A binding site that mixes nonpolar patches with polar and charged groups poses a chemical problem: covering the patches releases water, but any polar group buried along with them needs a new partner. Our site is of this kind, built mostly from strands and loops. The target is a surface-adhesin protein E-like domain-containing protein from Comamonadaceae, and the binder is a helical minibinder of 89 residues. All the structures and outcomes here are model predictions, and none comes from experiment.

Target sequence: MLRVSLFLALALSGSAAMADWIKVAEASEGKVSHYIDPATLRRMGSLMQVVTLTDYQQAQAISETQRFMSVKMQDEFNCATRSGRHLSLVALAGNMGTGSIVASESAAAPERAIVAGTADEEMWKHVCGEK

Starting binder: MLSEEEKEEEEKEKELEKQVKELKKRFFNEVKDEDDKEIYEDIFKKYALFLYADLAYLGPSGDPEEIVQEYVDFMVKLVKEYKEKKKKQ

Folding the sequences together gives this model.
Amino acid sequence: MLRVSLFLALALSGSAAMADWIKVAEASEGKVSHYIDPATLRRMGSLMQVVTLTDYQQAQAISETQRFMSVKMQDEFNCATRSGRHLSLVALAGNMGTGSIVASESAAAPERAIVAGTADEEMWKHVCGEK
Amino acid sequence: MLSEEEKEEEEKEKELEKQVKELKKRFFNEVKDEDDKEIYEDIFKKYALFLYADLAYLGPSGDPEEIVQEYVDFMVKLVKEYKEKKKKQ
């Protein structure tokens, strides 16, 4: 009874199960794009958690040594109060969540109201189902 | 001519850096006491990255000043909570 080969074959097949990013918003004429991974949506009452990705055409720098092209976040949207916050963040050297990790944080950011005319309003509407 | 557009992009990048520098200035002005500078710097580094991410969402109606101040207030609150916990030990 050799089940080890089956597990290995499944792992190789799983390489095609990468995130299916859905673009939800853009800024700066497409130079900044915002995506969600709908497979990560998790409902907890009026709260919706989801993995988001922000992708930059141009490398971003906070310091001389910290440059990144994309940021993945665990986000939490409150569909009842129209607010949101970031629960964690990973900045990556490559586009679309690829490359080495440049920085990561797991402390939650402050909850903020969703402001009209912003990309996070588009994100909130998509996640919460508002028009 | 093409350098004009490249300069505009560099100025936008400098504007984002300006907001992170403003966060630093305001936060450390609020927490001037000499207690645990290392803790205060750790708080700043942590939330500067989140501020940068939030600034990426701004459209025409967003106000970077309001976002920066929200982060300052939150980080000062964390310092106050840290100090209260330290006193109870």

The binder's second helix supplies most of the starting interface, with its first and third helices at the flanks. Each round mutates the best design so far, called the parent, and is judged against it.

In round 1, Ser61 to Asn, in the loop after the binder's second helix, is predicted to stabilize the complex. Serine hydrogen-bonds to the backbone of target Ala116, whereas asparagine finds no lasting partner. The benefit may be indirect: binder Tyr57 gains hydrogen bonds to target Thr52 and Asp75, although some packing is lost elsewhere. This design becomes the parent.

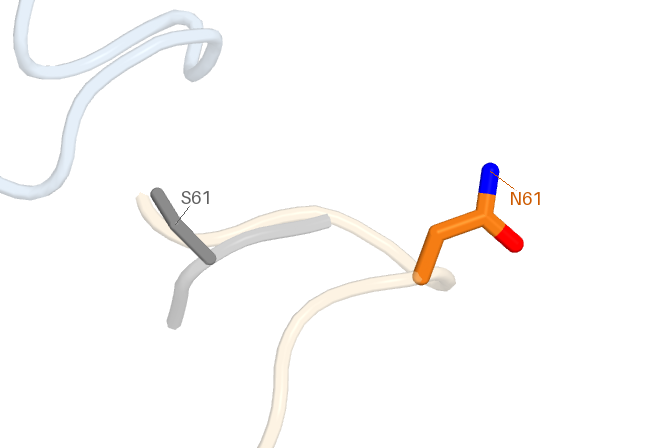
Ser61 to Asn, with the old binder laid onto the new pose and no target residue near enough to draw; close-ups show old side chains in gray, new ones in orange and target residues in blue. The close-ups each come from a single predicted structure, whose polar contacts are dashed; the text goes by what most predictions agree on, which may be fewer bonds.

Round 2 changes Tyr47 to Gln in the second helix, and the modelled interface deteriorates sharply. The parent's tyrosine lies lightly against the target loop from Ala107 to Pro110. With glutamine the model cannot place the binder reliably, so we can only infer that a flexible amide is a poor substitute for the phenol ring.

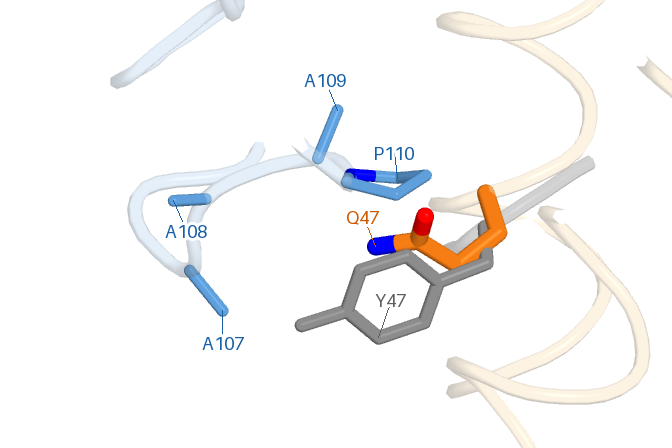
Tyr47 to Gln beside target Ala107, Ala108, Ala109 and Pro110.

Round 3 combines Leu58 to Gln in the second helix with Glu70 to Asn, Tyr71 to Leu and Phe74 to Met in the third. The result is far less likely to bind, by the model. Gln58 only grazes target Val115, where leucine packed, and Asn70 brushes target Pro110. Leu71 and Met74 still reach that proline, but without aromatic faces to lay against it. Binder Asp54 also loses its salt bridge to target Arg112. No single mutation can be blamed.

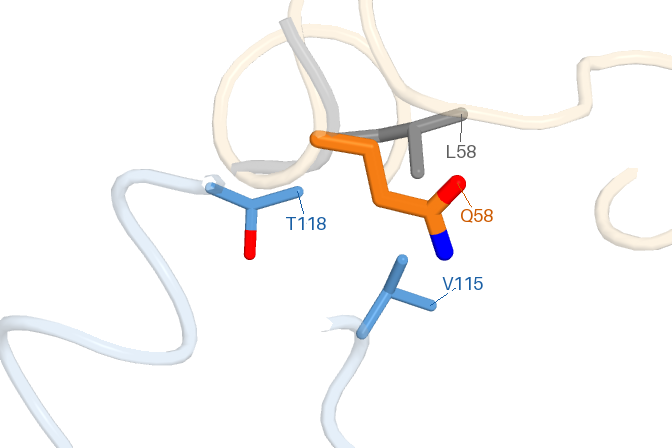
Leu58 to Gln near target Val115 and Thr118.

Glu9 to Arg, in the first helix, is predicted to destabilize the complex in round 4. Glutamate sits just within reach of target Lys31, while arginine packs against target Gln58. Reversing the charge near a lysine plausibly costs more than the new packing repays.

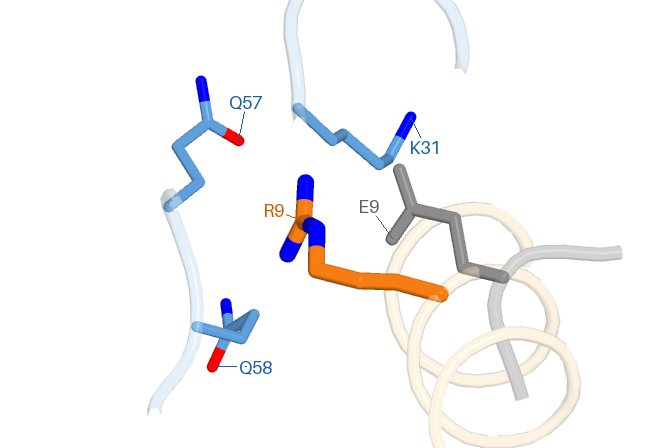
Glu9 to Arg near target Lys31, Gln57 and Gln58, with the old binder laid onto the new pose.

With Tyr47 to Arg in round 5, the binder is much less likely to bind, by the model. The light contact with target Ala107 to Pro110 gives way to an uncertain placement of the whole binder. Arginine offers length and hydrogen-bond donors, but these apparently do not replace tyrosine against a largely nonpolar loop.

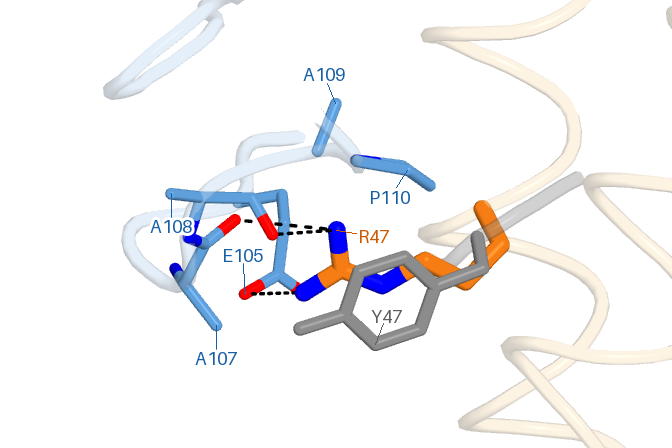
Tyr47 to Arg with target Glu105 and the loop from Ala107 to Pro110.

Round 6 tries Asp54 to Asn in the second helix, which is predicted to destabilize the complex greatly. Aspartate hydrogen-bonds to target His86 and forms a salt bridge with target Arg112. Asparagine keeps only a neutral hydrogen bond to the arginine. Charge and the histidine bond disappear together, so this round cannot tell us which matters more.

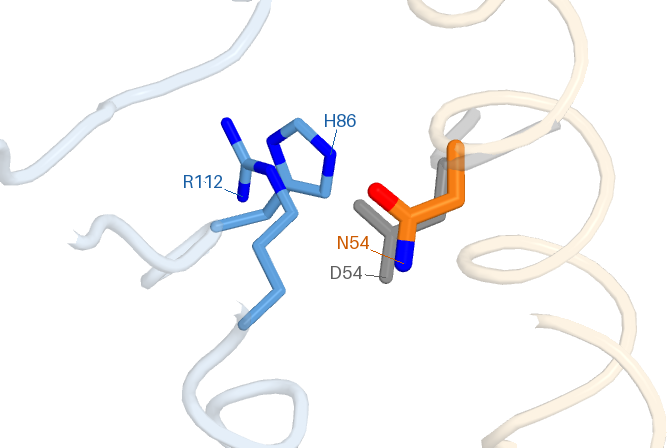
Asp54 to Asn with target His86 and Arg112.

In round 7, Tyr57 to Phe, also in the second helix, makes the modelled interface deteriorate severely. The ring still packs among target His34, Met73, His86 and Asp120, but the hydrogen bonds to target Thr52 and Asp75 go with the hydroxyl. This probably illustrates our opening problem: a ring covers polar groups and offers them nothing in place of water.

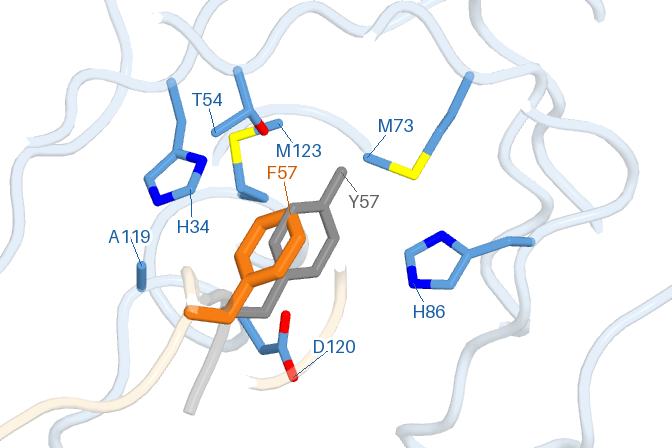
Tyr57 to Phe among target His34, Thr54, Met73, His86, Ala119, Asp120 and Met123.

Round 8 makes Tyr47 to Phe, Leu49 to Val, Tyr52 to Phe and Tyr57 to Phe together, and the design is far less likely to bind, by the model. No dependable pose emerges. The second helix loses hydroxyls and shortens the side chain that packed on target Ile62 and Leu89. Since Tyr57 to Phe is damaging alone, we learn little about the other mutations.

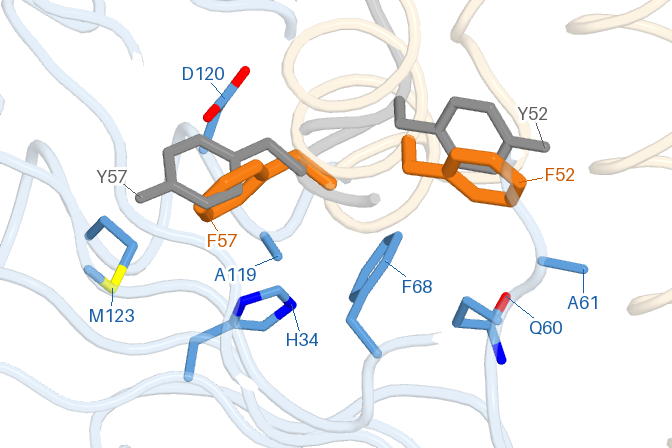
Tyr57 to Phe and Tyr52 to Phe with target His34, Gln60, Ala61, Phe68, Ala119, Asp120 and Met123.

Round 9 isolates Tyr47 to Phe, and the modelled interface deteriorates greatly. Phenylalanine packs on target Ala109, which tyrosine only skims, yet binder Tyr57 loses its hydrogen bond to target Thr52 and binder Asp54 comes near the like-charged target Asp120. The hydroxyl may help set the helix's position. Tyr47 does hydrogen-bond to the backbone of target Ala108 in the starting design, though not steadily in this parent.

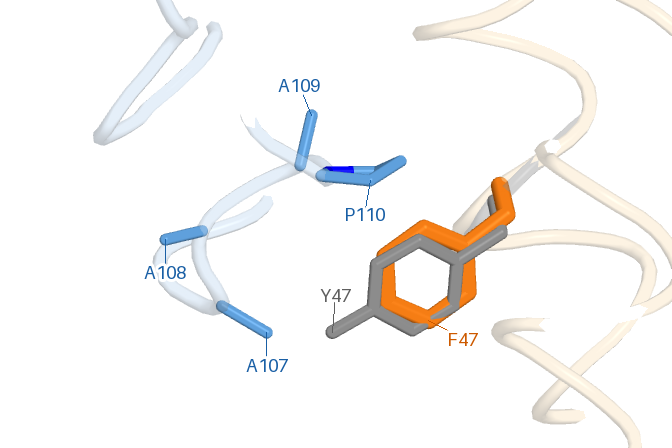
Tyr47 to Phe against target Ala107, Ala108, Ala109 and Pro110.

Ala56 to Leu, in round 10, is predicted to destabilize the complex severely. This second-helix alanine lies close to target His34, Thr54 and Tyr56 with little contact, and the leucine variant has no trustworthy pose. What looks like a gap to fill may have room for little more than a methyl group.

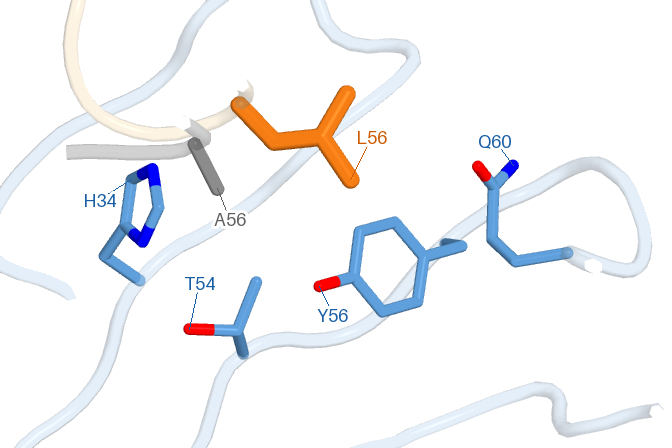
Ala56 to Leu near target His34, Thr54, Tyr56 and Gln60.

Round 11 changes Tyr71 to His, leaving a design much less likely to bind, by the model. Tyrosine packs on target Pro110, while with histidine the binder's position is uncertain. Proline rings sit well against electron-rich aromatic faces, and the smaller, more polar imidazole is probably a poorer partner.

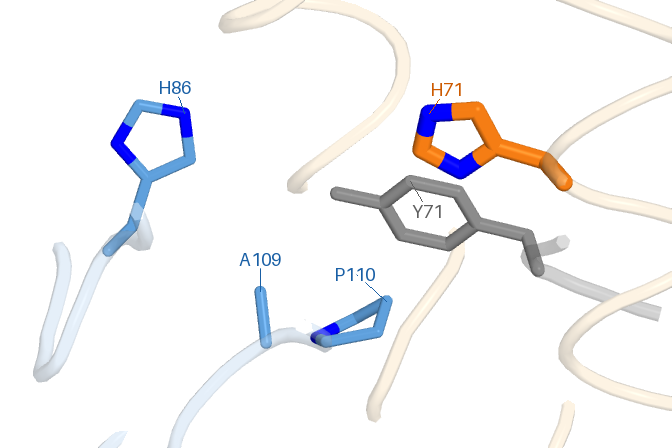
Tyr71 to His near target His86, Ala109 and Pro110.

The mutation in round 12 is Leu16 to Lys, in the first helix, and the modelled interface deteriorates sharply. Leucine has no persistent target contact, whereas lysine hydrogen-bonds to target Gln60. Meanwhile binder Ala53, Tyr57 and Leu58 lose packing on target His86, Arg112 and Val115, respectively. Perhaps leucine supports the binder's own fold; the local contacts do not explain the result.

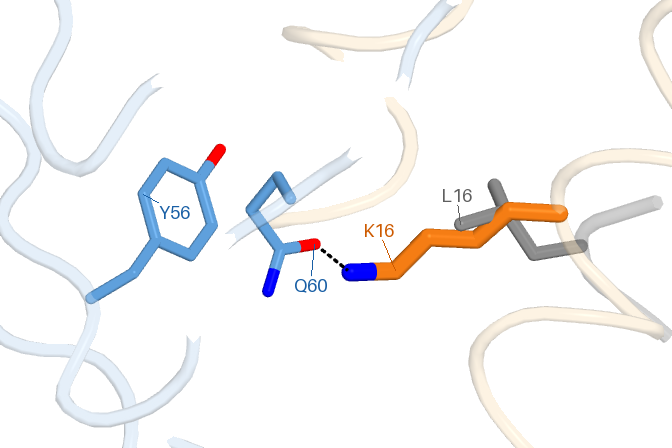
Leu16 to Lys beside target Tyr56 and Gln60.

Round 13 brings Glu17 to Met, Phe50 to Arg, Glu70 to Lys and Leu78 to Val, a set predicted to destabilize the complex. Met17 and Lys70 gain packing on target Ile62 and Pro110, respectively, and position 78 stays out of contact. Arg50 forms a salt bridge with target Glu105 and hydrogen-bonds to the target backbone, but gives up phenylalanine's packing on target His86, Ser88 and Ala107. That trade may be unfavorable, although the accompanying mutations prevent a firm conclusion.

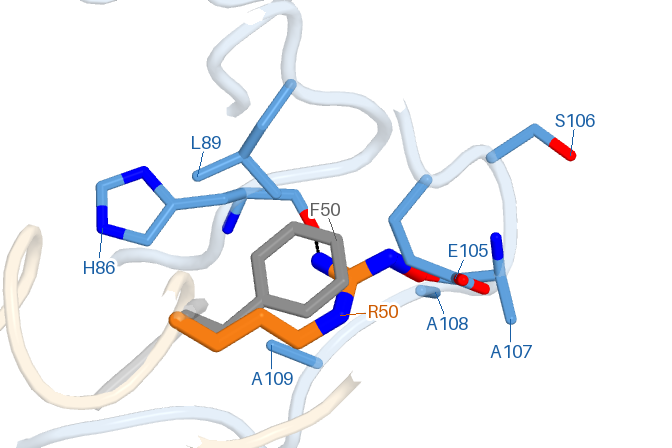
Phe50 to Arg with target His86, Leu89 and the stretch from Glu105 to Ala109.

In round 14, Glu70 to Tyr makes the design far less likely to bind, by the model. The parent's glutamate just reaches target Glu111, so removing its charge might seem helpful. The model, however, finds no convincing pose with tyrosine, whose long, rigid side chain may not fit this edge of the interface.

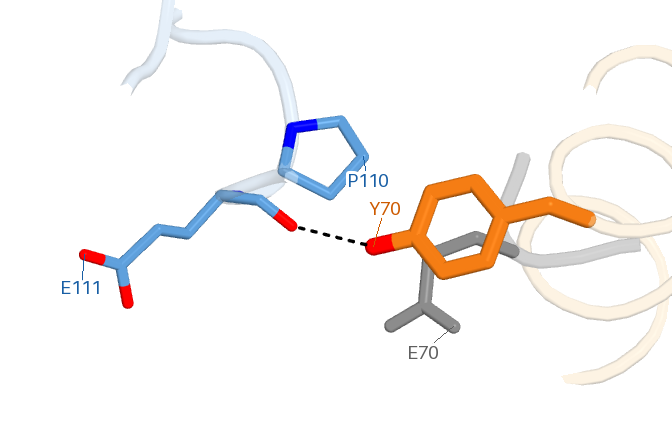
Glu70 to Tyr near target Pro110 and Glu111.

Tyr47 to Val, in round 15, is predicted to destabilize the complex greatly, and the pose is again uncertain. Valine is short and has neither ring nor hydroxyl to offer the target loop at Ala107 to Pro110. Taken with glutamine, arginine and phenylalanine, it suggests that this position needs both features, however light the parent's contact looks.

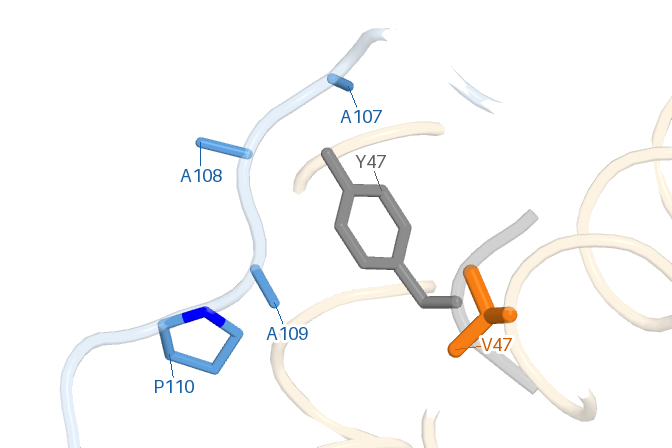
Tyr47 to Val beside target Ala107, Ala108, Ala109 and Pro110.

Round 16 changes Ala53 to Thr in the second helix, and the modelled interface deteriorates severely. Alanine packs on target Met73 and His86, but threonine keeps only the methionine. One helical turn away, binder Tyr57 loses its hydrogen bonds to target Thr52 and Asp75. The branched side chain probably keeps the helix from seating closely.

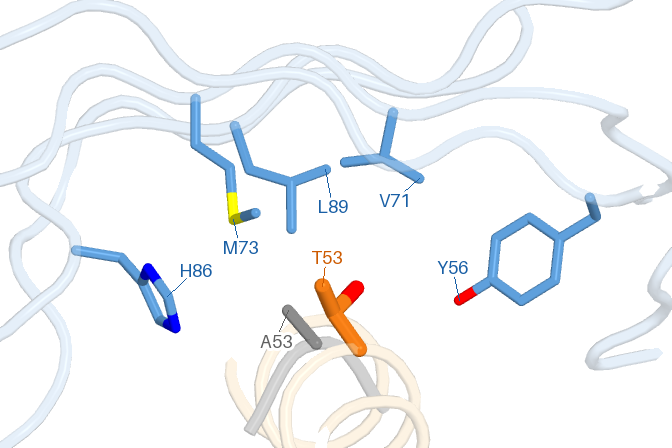
Ala53 to Thr among target Tyr56, Val71, Met73, His86 and Leu89.

With Glu70 to Ile in round 17, the modelled interface improves. A carboxylate near target Glu111 gives way to a hydrocarbon that packs on target Pro110, alongside binder Tyr71 and Phe74, although binder Ala53 loses contact with target His86. Because tyrosine also removes the charge and fares poorly, isoleucine's compact nonpolar shape is the likelier explanation. This becomes the parent, retaining Asn61.

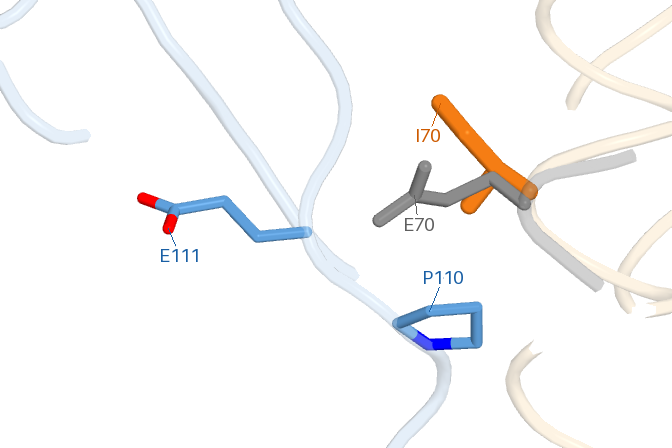
Glu70 to Ile near target Pro110 and Glu111.

Round 18 combines Glu5 to Ser, Glu13 to Gln, Tyr52 to Arg and Asp54 to Thr, and the design is more likely to bind, by the model. In the first helix, Ser5 gains a hydrogen bond to target Lys31, and Gln13 gains one to the backbone of target Ala59. Arg52 exchanges tyrosine's packing on target Tyr56, Gln60, Ile62 and Phe68, and its hydrogen bond to Gln60, for a bond to the backbone of target Ala61. Binder Tyr47 again bonds to the backbone of target Ala108.

Thr54 gives up the salt bridge to target Arg112 but, unlike asparagine in round 6, keeps the hydrogen bond to target His86. That bond may therefore matter more than the charge. The whole set is carried forward, with no credit assignable to any one member.

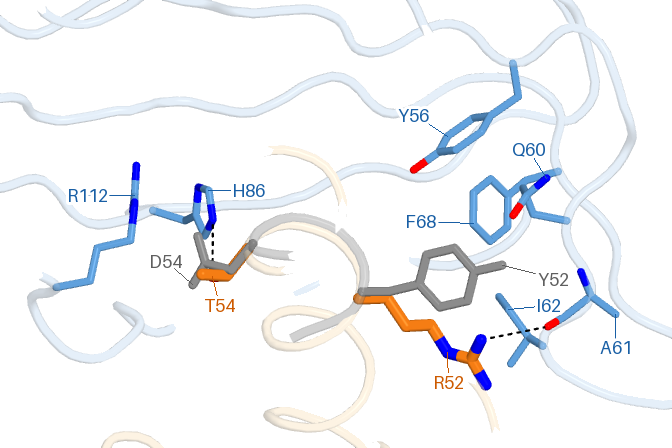
Tyr52 to Arg and Asp54 to Thr with target Tyr56, Gln60, Ala61, Ile62, Phe68, His86 and Arg112.

The round 18 design is the best overall. It carries Ser5, Gln13, Arg52, Thr54, Asn61 and Ile70, has a confidently modelled interface, and is predicted to be far more likely to bind than the starting design.

Final binder: MLSESEKEEEEKQKELEKQVKELKKRFFNEVKDEDDKEIYEDIFKKYALFLRATLAYLGPNGDPEEIVQIYVDFMVKLVKEYKEKKKKQ

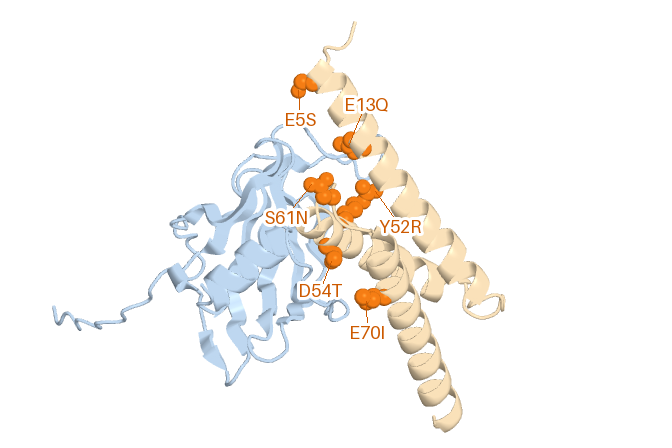
The whole final complex, with the target in pale blue, the binder in pale orange and side chains that differ from the start as orange spheres.

What, then, does this target want? The predictions favor a second helix with tyrosine at binder position 57, bonded to target Thr52 and Asp75, and tyrosine at 47, beside the backbone of target Ala108. They favor alanine at 53 and 56, where the helix comes close, and a hydrogen-bond partner for target His86 at 54. Binder Leu49, Phe50 and Leu58 supply nonpolar packing, though these are tested only in combination. Around target Pro110, the preference is for an aromatic cover from binder Tyr71 and Phe74, with compact isoleucine at 70. At the rim, polar side chains at binder positions 5, 13 and 52 are favored as a group, together with Thr54.

The predictions argue against removing the hydroxyl from binder Tyr47 or Tyr57, enlarging Ala53 or Ala56, and placing asparagine at 54, tyrosine at 70 or histidine at 71. They also disfavor a positive charge at binder position 9, near target Lys31, or in place of Leu16.